Student: The target is a DUF4232 domain-containing protein from Streptomyces, possibly just one domain of it: TTEGRGRPPCRPANHLAKITEAPHSAGHHHYRVTLTAPRGYASCTLAGSPVDVRFSRDGKDSGLRAGRYGKQGHKVVLKYGHPVHFDIQVPTDARQVRADEVGFTLRAPGGEIPGTSFADGKLRVARGTLVGPVRAG

The starting design is a 67-residue minibinder: LEEVFFEIERVIIEMEKSGFKSLARQMHEMRRKLLELYMENPEKEEKIKEMARKLLEYAKEELKKRQ

The predicted pose of the binder on its target:
């Protein structure tokens, strides 16, 4: 059991997640999933890239799944006024599929966080899509 | 308010574990809309808490019907 008084992991109920476009690079389209905490909620922790990442449109799963990139051990803190994000990298040289929602399982230093998180926003995804680790900002 | 949303989350996870994925998704969307309403209208916290309690009771009832 955890007996310390450290910050709890960020559960799906701790935040709202939104997808926006990020600056593009050669070879990849980029999207950002920003997590924001409600006013008055306790701060919470995350670490690494989400897992079980899936993409849907109008409630129907595309069948595409994302892998992970980047270093997976850096802890971040989510609290009101201090959002966090992870990025989505989509190869431009593969067939694109439209989506309006990303489902994912967040992680904390202690492992996967129970429950599914969802982020809303329009994006195009493809085979080879990768998600990065959660970072502050 | 945070406590009520966590209780709803526990019921949703139970729905997923019991194989009621469509119901769980529906409840998650309703919870998300309430959370979004709170974040846009924090002064309405007490009203939104009442709505969240009703959602919690609804979720428990729907899960119980299926077990």
């Amino acid at each position: 059991t955890t007996e310390g008084r450290g910050r709890p992991p960020c559960r799906p109920a701790n935040h709202l997640a939104k997808i926006t476009e990020a600056p593009h690079s050669a070879g990849h389209h980029h999207y950002r999933v920003t997590l924001t905490a409600p006013r008055g909620y306790a701060s919470c922790t995350l670490a690494g890239s989400p897992v079980d990442v899936r993409f849907s449109r109008d409630g129907k799963d595309s069948g595409l799944r994302a892998g992970r990139y980047g270093k997976q051990g850096h802890k971040v803190v989510l609290k009101y006024g201090h959002p966090v994000h992870f990025d989505i990298q989509v190869p431009t040289d593969a067939r694109q599929v439209r989506a309006d929602e990303v489902g994912f399982t967040l992680r904390a230093p202690g492992g996967e966080i129970p429950g599914t998180s969802f982020a809303d926003g329009k994006l195009r995804v493809a085979r080879g899509t990768l998600v990065g680790p959660v970072r502050a900002g | 308010l945070e406590e009520v949303f966590f209780e709803i989350e526990r019921v949703i996870i139970e729905m997923e574990k019991s194989g009621f994925k469509s119901l769980a998704r529906q409840m998650h969307e309703m919870r998300r809309k309430l959370l979004e309403l709170y974040m846009e209208n924090p002064e309405k916290e007490e009203k939104i808490k009442e709505m969240a309690r009703k959602l919690l009771e609804y979720a428990k009832e729907e899960l119980k019907k299926r077990q």

How does it sit?

Tutor: Two helices face the target. On the binder's first helix, E2 rests on target Y41, F6 and E9 meet the target's R11–N14 stretch, and I13 lies against target P114 and G115. On the second, H28 touches target F118, R25 and R32 pair with target E101, and L35, Y38 and M39 gather around target P38. All structures and binding outcomes here are computer predictions, not measurements.

Student: What happens in the first step, F6N with L35F?

Tutor: Predicted binding is essentially unchanged, so neither mutation is kept. Binder N6 trades the ring's packing on target R11, A13 and N14 for a hydrogen bond to R11. Binder F35 extends beyond target P38 to H15, L16 and Y41. Gains and losses may cancel.

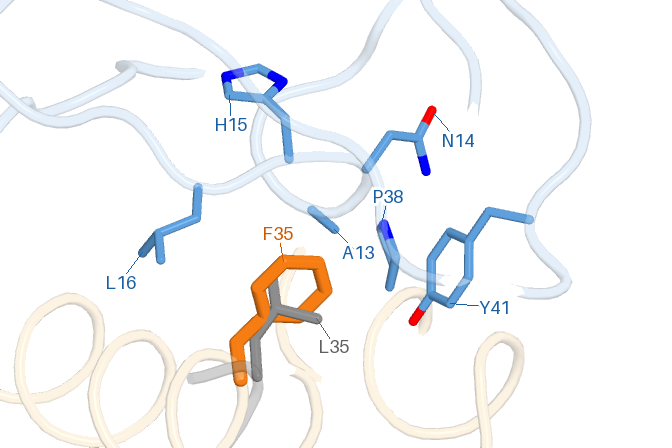
L35F, with the old side chain in gray, the new one in orange, and target residues including H15, L16, P38 and Y41 in blue. Dashes in these pictures mark polar contacts in a single prediction; the discussion ignores those that don't recur across predictions.

Student: And I13A with L35I?

Tutor: The pair is predicted to weaken binding, and the binder cannot be placed reliably. Alanine may be too short to reach target P114 and G115, or branched isoleucine may fit poorly beside target P38.

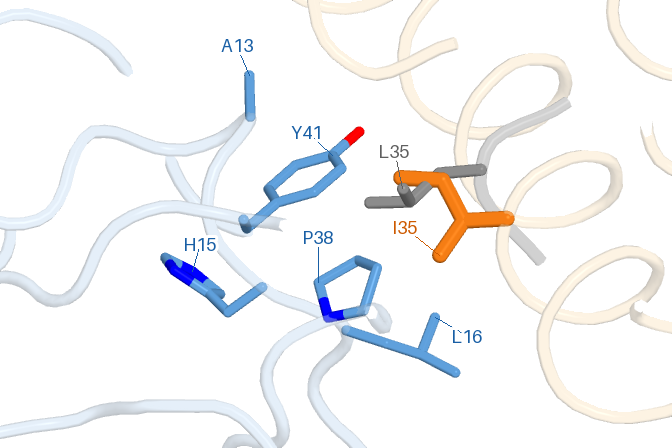
L35I beside target L16, P38 and Y41.

Student: What about F6I alone?

Tutor: Expected affinity stays about level. Isoleucine only grazes target R11 and A13, so the ring's fuller packing seems dispensable here. The starting design stays.

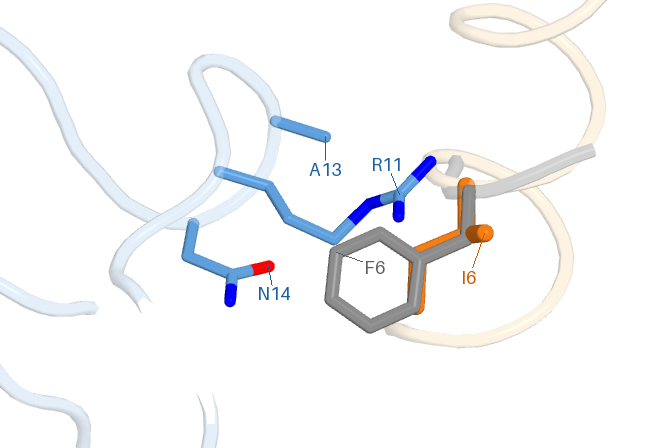
F6I with target R11, A13 and N14.

Student: How does E9R fare?

Tutor: It is predicted to destabilize the complex severely, leaving no trustworthy pose. Binder E9 forms a salt bridge with target R11 and a hydrogen bond to the backbone of target A13. Arginine would put a positive charge beside another, which probably explains the loss.

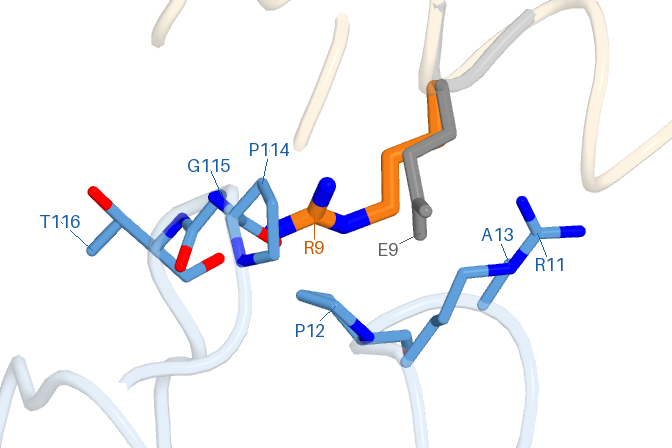
E9R, laid onto the earlier design's pose, near target R11, P12 and A13.

Student: And E2R with E9D?

Tutor: They make little difference to predicted binding and are not retained. Binder R2 still lies on target Y41. The shorter D9 touches target A13 but loses the salt bridge and hydrogen bond. Perhaps keeping a negative charge near target R11 suffices, though R2 could be compensating.

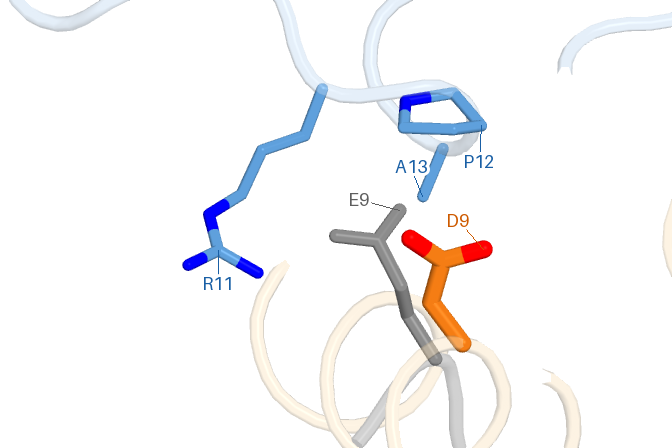
E9D with target R11, P12 and A13.

Student: What do H28Y and E36K do?

Tutor: Together they are expected to enhance affinity, and this becomes the best design so far. Where histidine touches only target F118, tyrosine also reaches G115 and T116 and hydrogen-bonds to the T116 backbone. Binder K36 stays against target L16 but gives up the glutamate's salt bridge to target K18. This step cannot divide the credit.

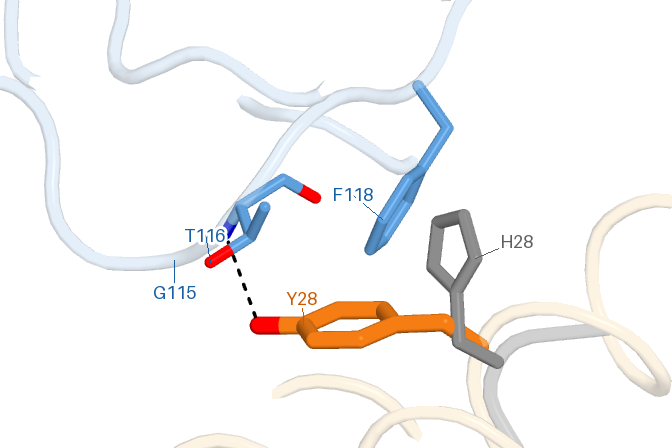
H28Y with target G115, T116 and F118.

Student: On that design, what about L1F with E9Y?

Tutor: The result is a much poorer predicted binder, with no dependable placement. Binder L1 only brushes target Y41, so the likelier cause is replacing E9's charge with a bulky ring.

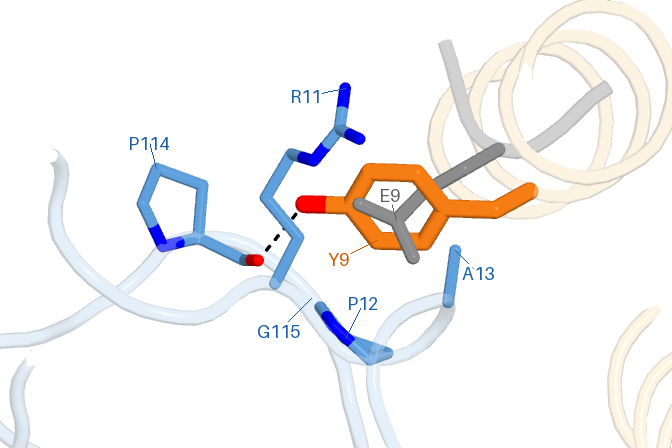
E9Y near target R11, P12 and A13.

Student: And E9N by itself?

Tutor: It is expected to reduce affinity sharply. Asparagine touches target A13 but loses the salt bridge and backbone hydrogen bond, and binder F6 slips off target A13 and N14. New salt bridges elsewhere do not make up for it. Since similarly sized aspartate is tolerated, albeit in a different background, charge seems to matter here.

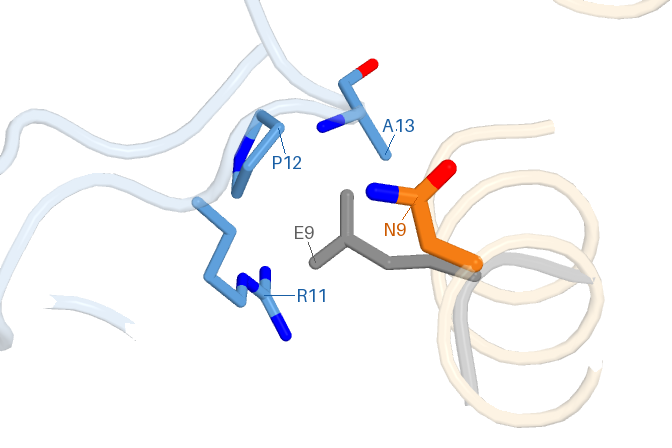
E9N with target R11, P12 and A13.

Student: What comes of I13M with L35I?

Tutor: They are predicted to weaken binding greatly, and the pose is uncertain. In the best design so far, binder I13 lies on target P114 and G115, and binder L35 on target H15, L16 and P38. Both pairs containing L35I lose ground, but both also alter I13, so either position could be responsible.

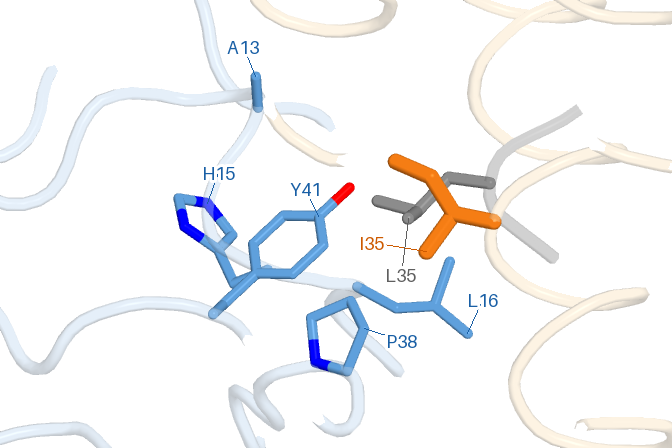
L35I beside target H15, L16 and P38.

Student: How about R32K?

Tutor: This mutation is predicted to destabilize the complex. Arginine lies across target L16 and F118 while pairing with E101. Lysine keeps L16, leaves F118 and pairs with target D120 instead. Binder E16 and Y28 also lose their hydrogen bonds to target T116. Positive charge alone appears insufficient, and arginine's broad, flat tip may hold the helix in position.

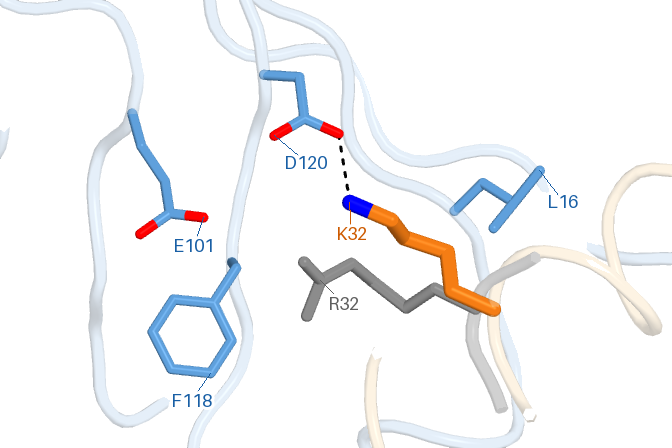
R32K with target L16, E101, F118 and D120.

Student: What about E2L with E9H?

Tutor: That gives a poorer predicted binder. Binder L2 adds contacts with target N14 and P38, and H9 hydrogen-bonds to the backbone of target P114. But position 9 no longer pairs with target R11, and binder Y28 loses its bond to target T116. The new contacts apparently fail to replace the old ones.

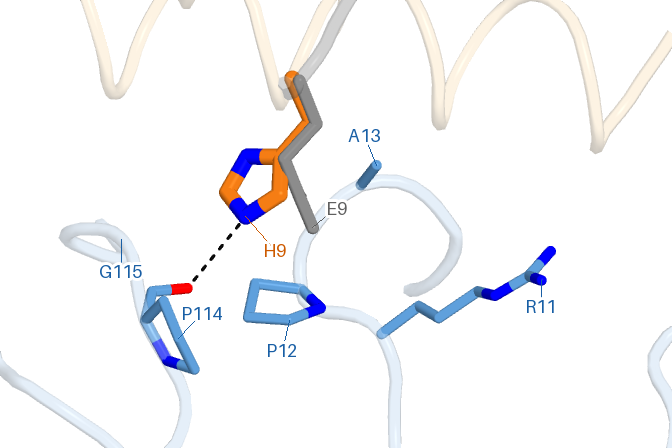
E9H with target R11, P12, A13, P114 and G115.

Student: And Y28F?

Tutor: It is expected to reduce affinity. Phenylalanine stays on target F118 but loses target G115 and T116, including the backbone hydrogen bond. Only a hydroxyl is removed, which suggests that group anchors the ring and that tyrosine contributes to the earlier gain.

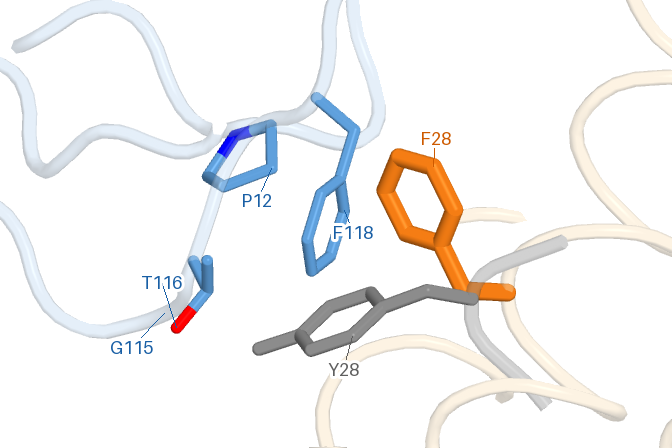
Y28F with target G115, T116 and F118.

Student: What happens with Y28R and M39Y?

Tutor: The pair is predicted to destabilize the complex heavily, and no reliable pose emerges. Arginine may not reproduce tyrosine's fit at target T116 and F118. A rigid ring could also crowd the spot where binder M39 nestles against target L16, T36 and P38. The two effects cannot be separated.

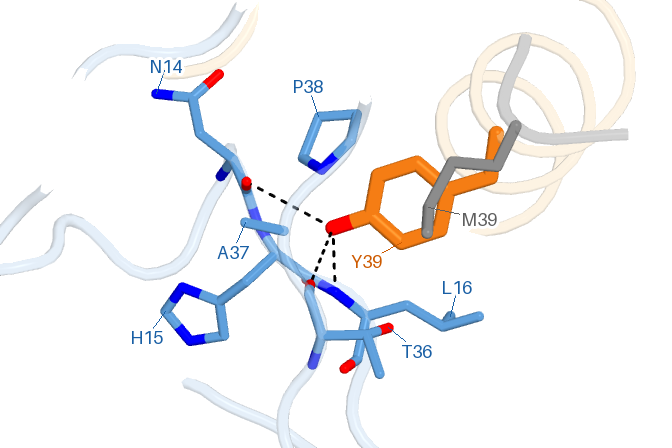
M39Y near target L16, T36 and P38.

Student: And E9G with R25M?

Tutor: They are expected to reduce affinity substantially. Binder G9 scarcely reaches target A13, and M25 makes no lasting contact, so the salt bridges to target R11 and E101 both go. Binder Y38 also loses its bond to the backbone of target R39. Glycine may loosen the helix as well.

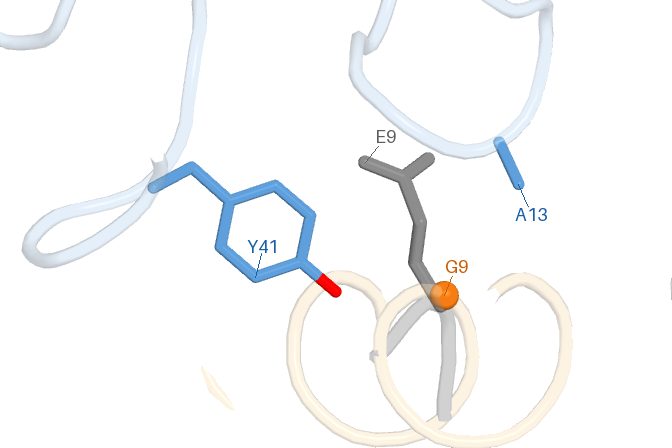
E9G, with the old binder laid onto the new pose, near target A13 and Y41.

Student: How do E2Q and F5M fare?

Tutor: They make a better predicted binder, now the best design so far. Binder Q2 stays on target Y41 and adds a hydrogen bond to the backbone of target A42. Binder M5, like the phenylalanine it replaces, only skims target A13 and Y41. The new bond is a plausible cause, but neither mutation is tested alone.

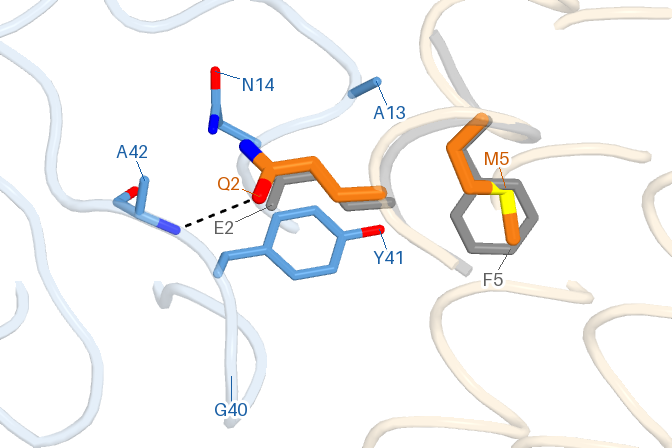
E2Q and F5M with target A13, Y41 and A42.

Student: What does R10D do?

Tutor: It is predicted to strengthen binding and is kept. Binder R10 has no stable contact with the target, whereas aspartate forms a salt bridge with target R11. Binder E9 now also packs against that arginine. Replacing a positive charge with a negative one probably suits the first helix's approach to R11.

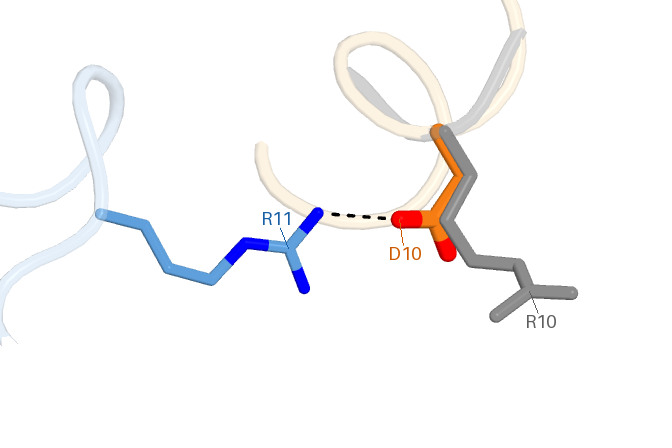
R10D with target R11.

Student: Which design is best overall?

Tutor: The one carrying E2Q, F5M, R10D, H28Y and E36K. It is a far better predicted binder than the start, with a confidently modelled interface: LQEVMFEIEDVIIEMEKSGFKSLARQMYEMRRKLLKLYMENPEKEEKIKEMARKLLEYAKEELKKRQ

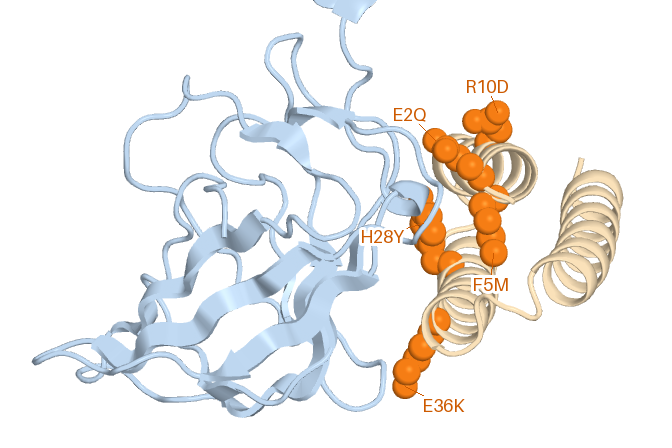
The final complex, with the target in pale blue, the binder in pale orange, and side chains that differ from the start as orange spheres.

Student: So what does this target want from a binder?

Tutor: The predictions favor negative charge facing target R11, supplied by binder E9 and D10. They favor tyrosine at binder position 28, lying on target F118 and bonding to the T116 backbone, and arginine at 32, spanning target L16, F118 and E101.

With less certainty, because these positions change only in pairs, they favor binder Q2 by target A42, R25 by E101, I13 against P114 and G115, and the nonpolar L35 and M39 around L16 and P38. Binder position 6 appears more forgiving.

They argue against a neutral or positive residue at binder position 9, phenylalanine at 28 and lysine at 32. Extra contacts elsewhere offer no assured gain when the bonds to target R11 and T116 are lost.